The target is a CdiI immunity protein domain-containing protein from Bacillaceae.

Target sequence: MARVEERFKTLRYFVDGYYNQSIDDDEFDDRVRDFRDYEPECLVNALRRELADLRTVIAQADRETFKKVEVFLHDNRLRYIEFEDGEAFIERVLCILDETSS

Starting minibinder sequence: SLYNEENLTEEELEEIMDFLSKANREAVQMYMDADEAKTLEAVEATRVRLEELMEKVEAAGIPERRLHNIHSAERKVEEQMEKVEEELEAQ

Backbone model:
């Protein structure tokens, strides 16, 4: 079974650079577009796969795994995603990634 | 930009990702440290750390458009410096 750190490493990279406490909510969509437009296609595809993986964790109501992912994403107490907000976060990011391809 | 070269190996890409992830986390921490700073000394110490981070990022050739977290931290430092200065003048 893959470790959380391997399964969600691209998601953490995304959060560190594009979704954190120093980014205003009205900047969020533009920061996701920055990731889509400036990162290599392989990372954009990895983010899509990791978000699909996280969506499955949520759909299975696997709160224990979700908590491990959240700790991994925010080990220095950056911006935090509640379990109940996880699907909306995922949908918002994927929607923007799918607007255009590079 | 380091990312625009077609010949990046998987290892090179991971090294760049690690560098940027760490730099971005440092910038966000400096943003938070500045926001919490109560003295000019604390704000100035954060500003110095931020300048050192900026030099490191620039030396690595990171495009300016990827510096949002650093710029956010710079704005917070300036804001906090003014806030603390005003509090001292009111004493």
């Amino acid at each position: 079974m893959a470790r959380v750190e391997e399964r969600f490493k691209t998601l953490r990279y995304f959060v560190d650079g594009y979704y954190n406490q120093s980014i205003d909510d009205d900047e969020f969509d533009d920061r996701v577009r920055d990731f889509r437009d400036y990162e290599p296609e392989c990372l954009v595809n990895a983010l899509r796969r990791e978000l699909a993986d996280l969506r499955t964790v949520i759909a299975q109501a696997d709160r224990e795994t979700f908590k491990k992912v959240e700790v991994f994403l925010h080990d220095n107490r950056l911006r935090y995603i509640e379990f109940e907000d996880g699907e909306a976060f995922i949908e918002r990011v994927l929607c923007i990634l799918d607007e255009t391809s590079s | 930009s380091l990312y625009n070269e077609e010949n990046l190996t998987e290892e090179e890409l991971e090294e760049i990702m690690d560098f940027l992830s760490k730099a971005n986390r440092e910038a966000v921490q400096m943003y938070m440290d500045a926001d919490e700073a109560k003295t000019l000394e604390a704000v100035e110490a954060t500003r110095v750390r931020l300048e050192e981070l900026m030099e490191k990022v620039e030396a690595a050739g990171i495009p300016e458009r990827r510096l949002h977290n650093i710029h956010s931290a710079e704005r917070k430092v300036e804001e906090q410096m003014e806030k603390v200065e005003e509090e001292l003048e009111a004493q």

All structures and outcomes here are computed, so each verdict reflects a predicted interface and not a measured affinity.

What happens when the binder takes Met17 to Ile and Arg25 to His, both in helix 1?

Predicted binding is reduced, and the starting design remains the current lead. Ile17 lies against target Tyr13 and Leu43, as methionine does. His25 hydrogen-bonds to target Asp16 and Arg77 but gives up the arginine's salt bridges to Asp16 and Asp75. Losing a positive charge beside these acids may be the cost, though the two substitutions are not tested separately.

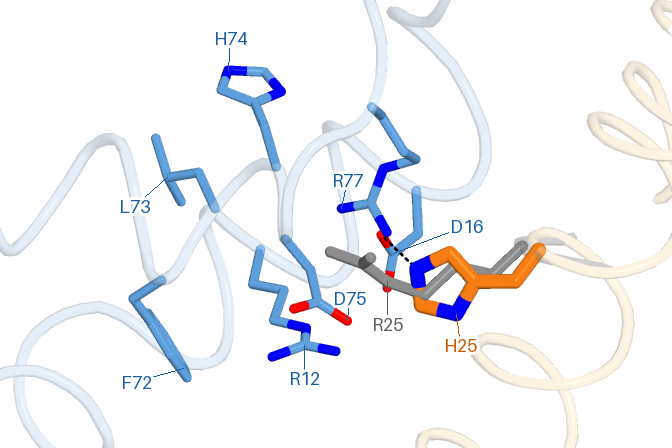
Arg25 to His, with the old side chain in gray, the new one in orange, and target residues including Asp16, Asp75 and Arg77 in blue. In every panel, a dashed line is a polar contact in that particular model; some don't hold up in repeat predictions, and the text doesn't count them.

How does the binder fare with Ser21 to Asp and Val28 to Ala?

It comes out behind in the prediction. Ser21 hydrogen-bonds to target Asp16, whereas aspartate puts a like charge beside that acid, while gaining a salt bridge to target Arg12. Ala28 hardly reaches target Asn20, on which valine rests. Repulsion and lost packing could both contribute.

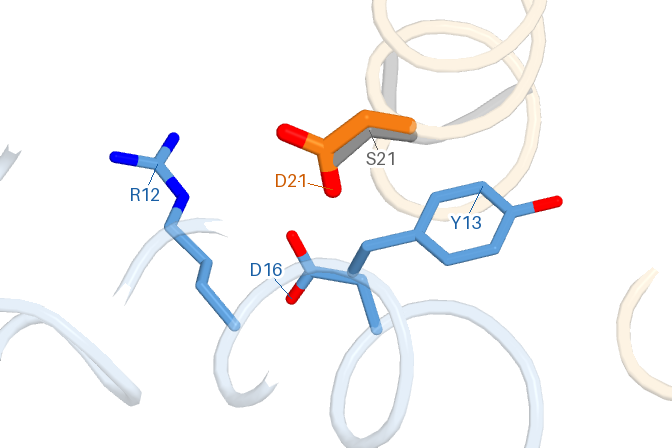
Ser21 to Asp, with target Arg12, Tyr13 and Asp16.

What about Glu10 to Arg in helix 1 and Asn69 to Ser in helix 3?

Predicted binding is improved, and both substitutions enter the current lead. Position 10 makes no lasting target contact with either side chain. Ser69 keeps the asparagine's hydrogen bonds to target Asn20 and the Asp16 backbone, dropping the one to Ser22. Elsewhere, binder Arg25 settles against target Arg12, and binder His68 against target Tyr18. The smaller serine may let the helices sit better, or the charge reversal may act at a distance; the contacts do not settle it.

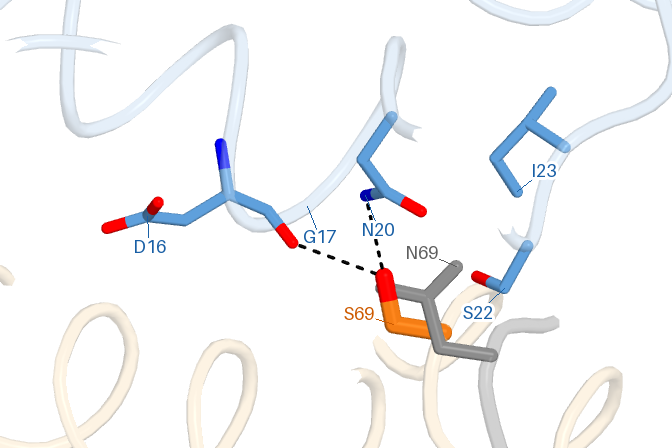
Asn69 to Ser, with target Asp16, Asn20 and Ser22.

Where do Ser21 to Asn and Gln29 to Glu leave the design?

It falls far behind the current lead in the prediction. Asn21 leans on target Tyr13 and loses the serine's hydrogen bond to Asp16. Position 29, further along helix 1, only grazes the target near Arg77 in either form. The lost bond is a plausible cause, though the added negative charge may also matter.

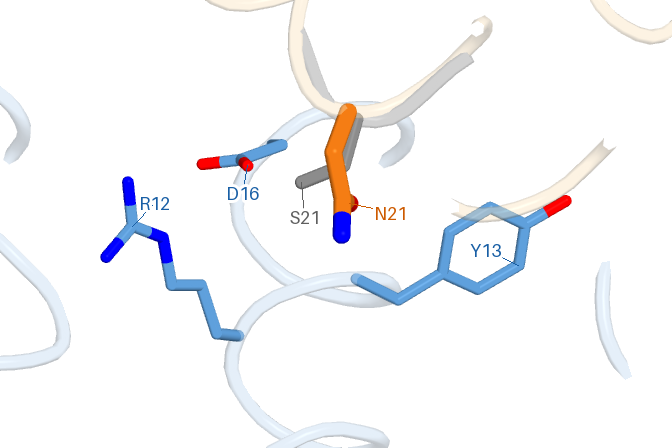
Ser21 to Asn, beside target Arg12, Tyr13 and Asp16.

What follows from Arg10 to Lys with Ser21 to Tyr?

The design is much less likely to bind, by the model. Lys10, like arginine, has no steady partner. Tyr21 hydrogen-bonds to target Arg12 instead of Asp16, while binder Asn24 loses touch with target Gly17 and binder Ser69 loses its bond to the Asp16 backbone. This suggests that a large ring in the serine's place unsettles the surrounding interface.

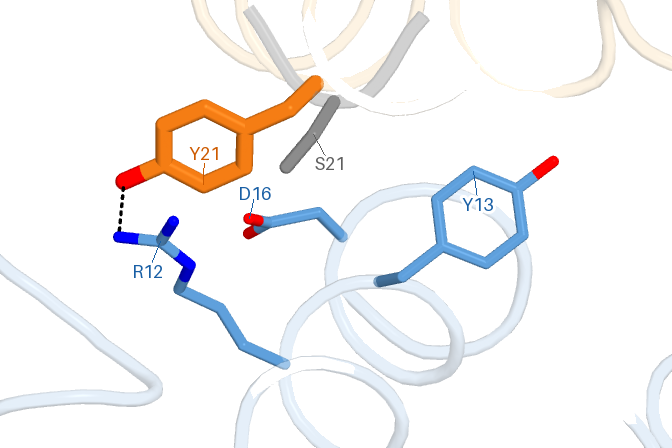
Ser21 to Tyr, with target Arg12, Tyr13 and Asp16.

How do Leu20 to Asp and Arg25 to Leu affect the design?

This step reduces predicted binding. Asp20 still touches target Tyr13 and adds a hydrogen bond to it, but puts a charge where leucine offers the ring a nonpolar surface. Leu25 touches target Asp16 without the arginine's salt bridge or its hydrogen bond to the Leu73 backbone. Each side chain may be a poorer chemical match for its neighbor.

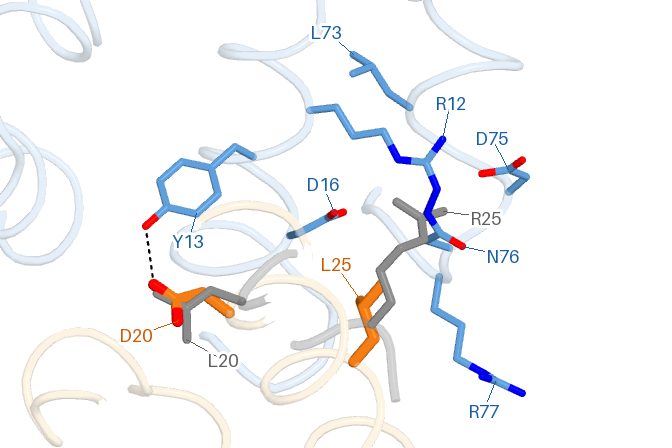
Arg25 to Leu and Leu20 to Asp, with target Tyr13, Asp16 and Leu73.

What if the binder takes Glu5 to Ile in its opening loop and Asn24 to His in helix 1?

It comes out behind in the prediction. Position 5 still rests on target Pro40, and position 24 on target Asp16 and Gly17, so these contacts do not explain the result. Binder Arg25 does part from target Arg12, and binder Ser69 loses its bond to the Asp16 backbone, hinting at a shift in fit.

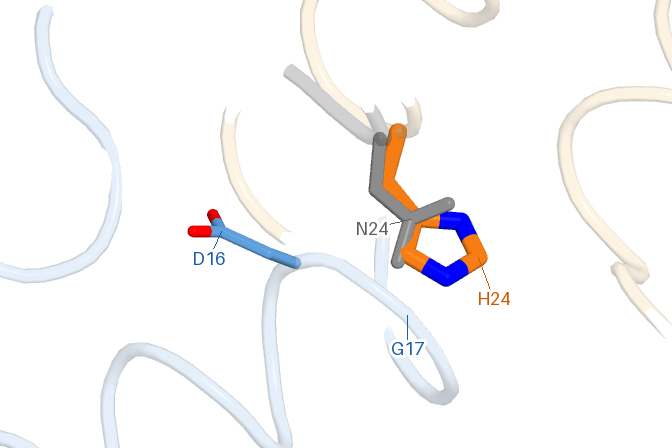
Asn24 to His, with target Asp16 and Gly17.

What is the effect of Val28 to Ile with Arg66 to Phe?

Predicted binding is essentially unchanged, and the current lead stays. Ile28 keeps the valine's contact with target Asn20 and also reaches Asp16. In helix 3, Phe66 gives up a salt bridge to target Glu39 but lies against that residue and Tyr38. Added packing may offset the lost charge pair.

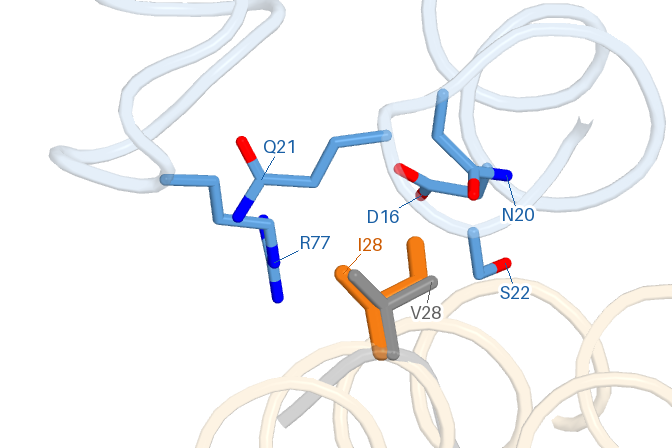
Val28 to Ile, with target Asp16, Asn20 and their neighbors.

How does a step combining Glu5 to Leu and Arg65 to Tyr turn out?

It comes out about level in the prediction, and neither substitution is kept. Leu5 rests on target Pro40 as glutamate does. Tyr65, in helix 3, keeps the arginine's contact with target Tyr38, adds a hydrogen bond to its backbone and touches Glu39. Binder His68 also gains a hydrogen bond to target Arg31, yet these additions bring no net advantage.

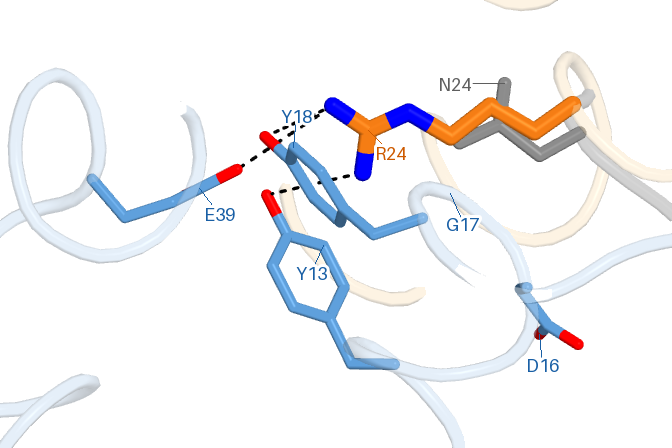
Asn24 to Arg, with target Tyr13, Tyr18 and Glu39.

What happens with Asn24 to Arg and Arg75 to Phe, a step made just before the Leu5 and Tyr65 pair on the same current lead?

Predicted binding is greatly reduced. Arg24 keeps the contacts with target Asp16 and Gly17, adding hydrogen bonds to Tyr13 and Tyr18 and a salt bridge to Glu39. However, binder His68 loses its hold on target Tyr18 and Asp34, and position 75 in helix 3 loses its faint contact with target Glu27. The long arginine may gain its partners at the expense of helix 3.

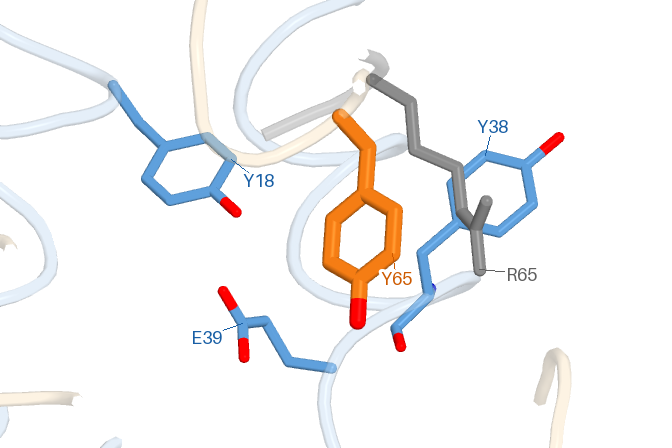
Arg65 to Tyr, from the step pairing it with Glu5 to Leu, with target Tyr18, Tyr38 and Glu39.

What if Glu5 to Leu is paired with Val28 to Asn?

The design is less likely to bind, by the model. Leu5 again sits on target Pro40. Asn28 keeps contact with target Asn20, reaches Leu78 and hydrogen-bonds to the Ser22 backbone, while binder Ser69 trades its bond to target Asp16 for one to Ser22. Since Leu5 also appears in a level result, suspicion falls on replacing the nonpolar valine with an amide.

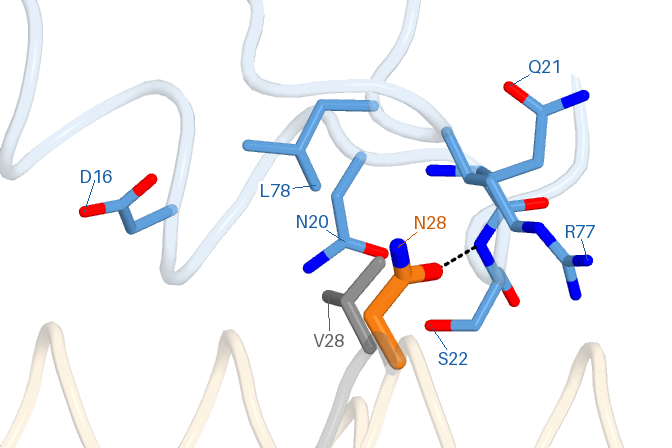
Val28 to Asn, with target Asn20, Ser22 and Leu78.

Where do Asn24 to Thr and His68 to Tyr take the design?

It comes out behind in the prediction. Thr24 only brushes target Asp16 and Gly17, against which asparagine packs. In helix 3, Tyr68 stays on target Arg31 but exchanges the histidine's contacts with Tyr18 and Asp34 for Ile23 and a hydrogen bond to Glu27. Looser packing at 24 and a redirected ring at 68 could each be responsible.

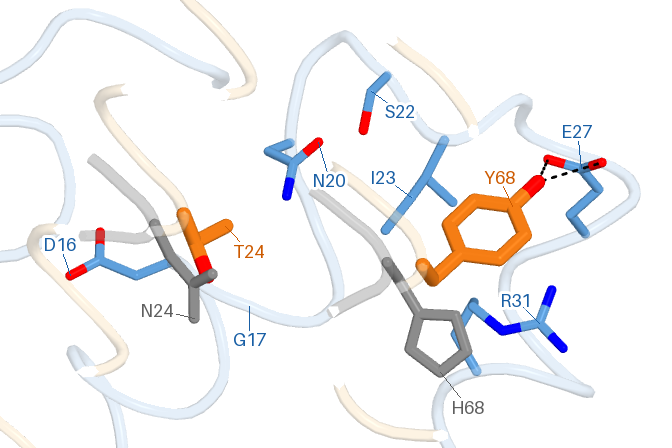
His68 to Tyr and Asn24 to Thr, with target Asp16, Gly17, Ile23, Glu27 and Arg31.

What comes of Arg10 to Glu together with Ser21 to Arg?

Predicted binding is reduced. The restored Glu10 has no steady target contact. Arg21 lies against target Tyr13, but loses the serine's hydrogen bond to Asp16 and brings a positive charge close to target Arg12. That exchange looks unfavorable, although reversing the charge at position 10 may contribute too.

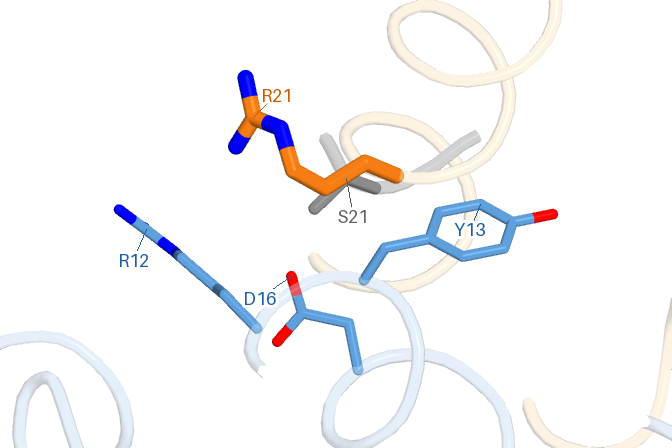
Ser21 to Arg, near target Arg12, Tyr13 and Asp16.

How does the binder respond to Glu14 to Pro and Ser69 to Gly?

It is less likely to bind, by the model. Pro14 loses the glutamate's light contact with target Lys9, and Gly69 lacks the serine's hydrogen bonds to target Asn20 and the Asp16 backbone. Both positions lie in helices, which proline and glycine tend to destabilize, so the binder's own fold may suffer as well.

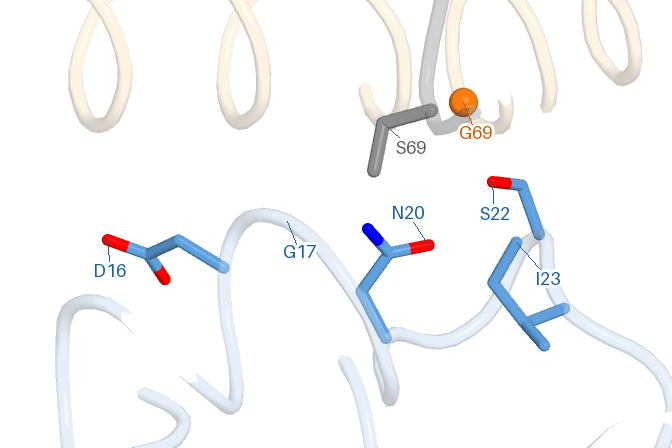
Ser69 to Gly, with target Asp16, Asn20 and Ser22.

What about Arg25 to Asn with His68 to Tyr?

This step comes out behind in the prediction. The short Asn25 scarcely meets the target, losing the salt bridge to Asp16 and the bond to the Leu73 backbone. Tyr68 here preserves the hydrogen bond to target Asp34 but leaves Tyr18. As with histidine and leucine at 25, the result is consistent with a preference for arginine's reach and charge.

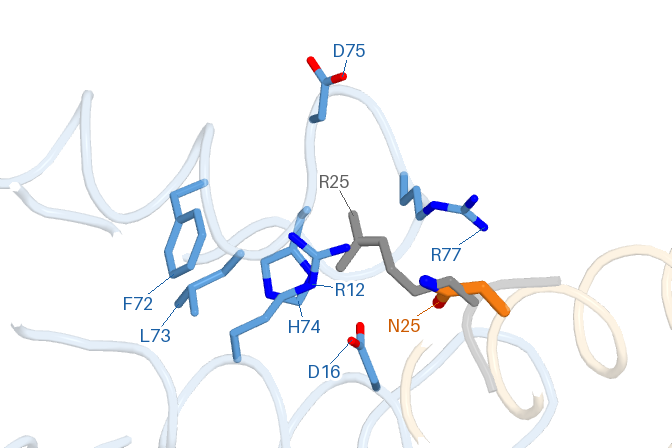
Arg25 to Asn, with target Arg12, Asp16, Leu73 and Asp75.

What do Ser21 to Gln and His68 to Met do?

Predicted binding is sharply reduced. Gln21 still hydrogen-bonds to target Asp16 and adds contact with Tyr13. Met68 stays against target Tyr18 and Arg31 but loses the histidine's bond to Asp34, and binder Ser69 lets go of the target's Asp16 backbone. A bond from position 21 may therefore not suffice; serine's small size could matter too.

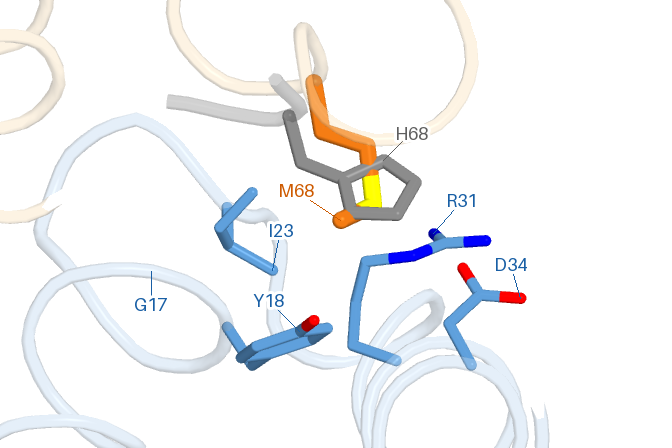
His68 to Met, with target Tyr18, Arg31 and Asp34.

How do Arg10 to Val and Val28 to Gln compare with the current lead?

The design is less likely to bind, by the model. Position 10 remains without a steady partner. Gln28 keeps the contact with target Asn20 and adds a hydrogen bond to the Asp16 backbone. These contacts offer no clear explanation, though the result echoes that of asparagine at 28, and the charge lost at 10 may play a part.

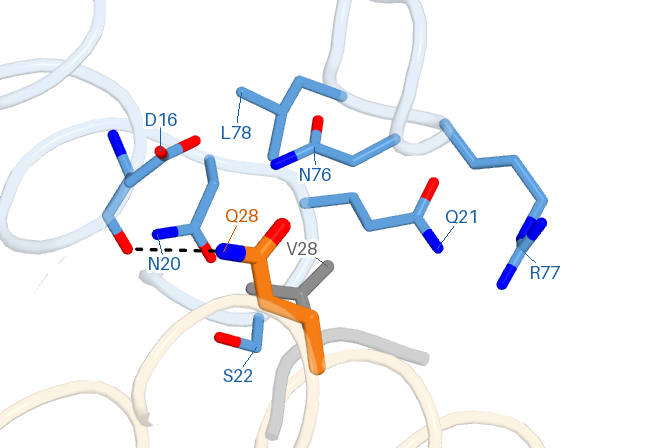
Val28 to Gln, with target Asp16, Asn20 and nearby residues.

What happens with Leu2 to Glu in the opening loop and Asn24 to Phe?

The design comes out ahead in the prediction and becomes the current lead. Position 2 has no steady target contact before or after. Phe24 keeps the contacts with target Asp16 and Gly17 and extends to Tyr13. Binder Tyr3 gains contact with target Pro40, although binder His68 loses its contact with Tyr18 and its bond to Asp34. A nonpolar ring may cover the surface around the target's glycine and tyrosine better than histidine, arginine or threonine does, but its effect is not separated from that of Glu2.

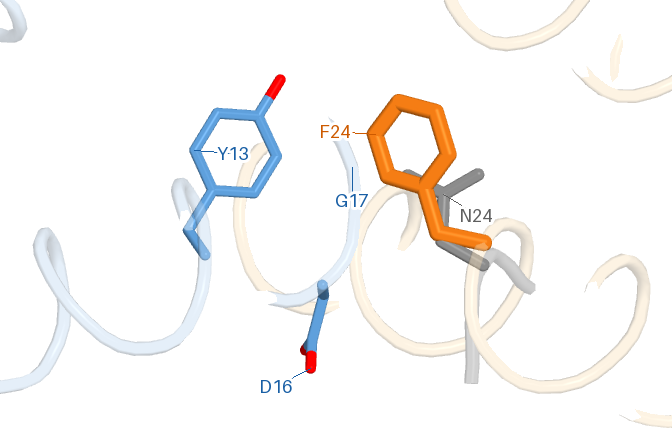
Asn24 to Phe, with target Tyr13, Asp16 and Gly17.

What is the result of Ser21 to Tyr with Phe24 to Glu?

Predicted binding is greatly reduced, and neither substitution is kept. Tyr21 presses on target Arg12 and Asp16 and hydrogen-bonds to Asp75 in place of Asp16. Glu24 retains only the contact with target Gly17, losing Tyr13 and Asp16. Bulk at 21 and an acid near the target's Asp16 probably both fit poorly.

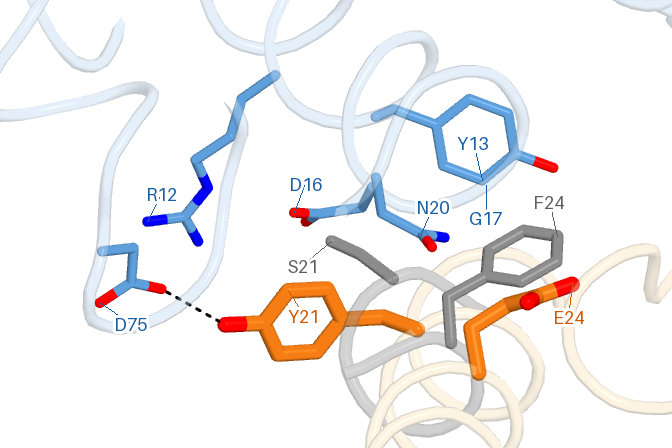
Phe24 to Glu and Ser21 to Tyr, with target Arg12, Tyr13, Asp16, Gly17 and Asp75.

Which design is best overall in the prediction?

It carries Leu2 to Glu, Glu10 to Arg, Asn24 to Phe and Asn69 to Ser. Its predicted binding is improved over the start, and its interface is modelled with confidence.

Final sequence: SEYNEENLTREELEEIMDFLSKAFREAVQMYMDADEAKTLEAVEATRVRLEELMEKVEAAGIPERRLHSIHSAERKVEEQMEKVEEELEAQ

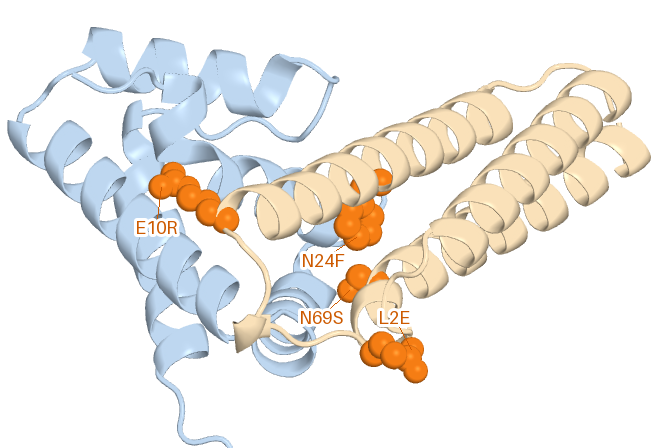
The whole final complex, with the target in pale blue, the binder in pale orange and the side chains that differ from the start as orange spheres.

What does this target want from a binder?

Because the substitutions come in pairs, preferences at single positions are inferences. The predictions favor a helix 1 fitted closely around target Tyr13, Asp16 and Gly17. Nonpolar binder residues Met17, Leu20 and Phe24 cover Tyr13, while a small Ser21 hydrogen-bonds to Asp16 and a long, positive Arg25 forms a salt bridge with it. At binder position 28, a branched nonpolar side chain, valine or apparently isoleucine, suits target Asn20.

On helix 3, the predictions favor histidine at 68 and a small hydrogen-bonding serine at 69. In the final model, His68 lies against target Asp34 and Tyr38, and Ser69 bonds to target Tyr18. Binder positions 65 and 66, beside target Tyr38 and Glu39, appear to accept either arginine or an aromatic ring.

The predictions disfavor enlarging Ser21, replacing Arg25, putting a charge at 20 or 24, using alanine or an amide at 28, and introducing proline or glycine into the helices. They also give little reason to pursue extra hydrogen bonds that come at the expense of the existing fit.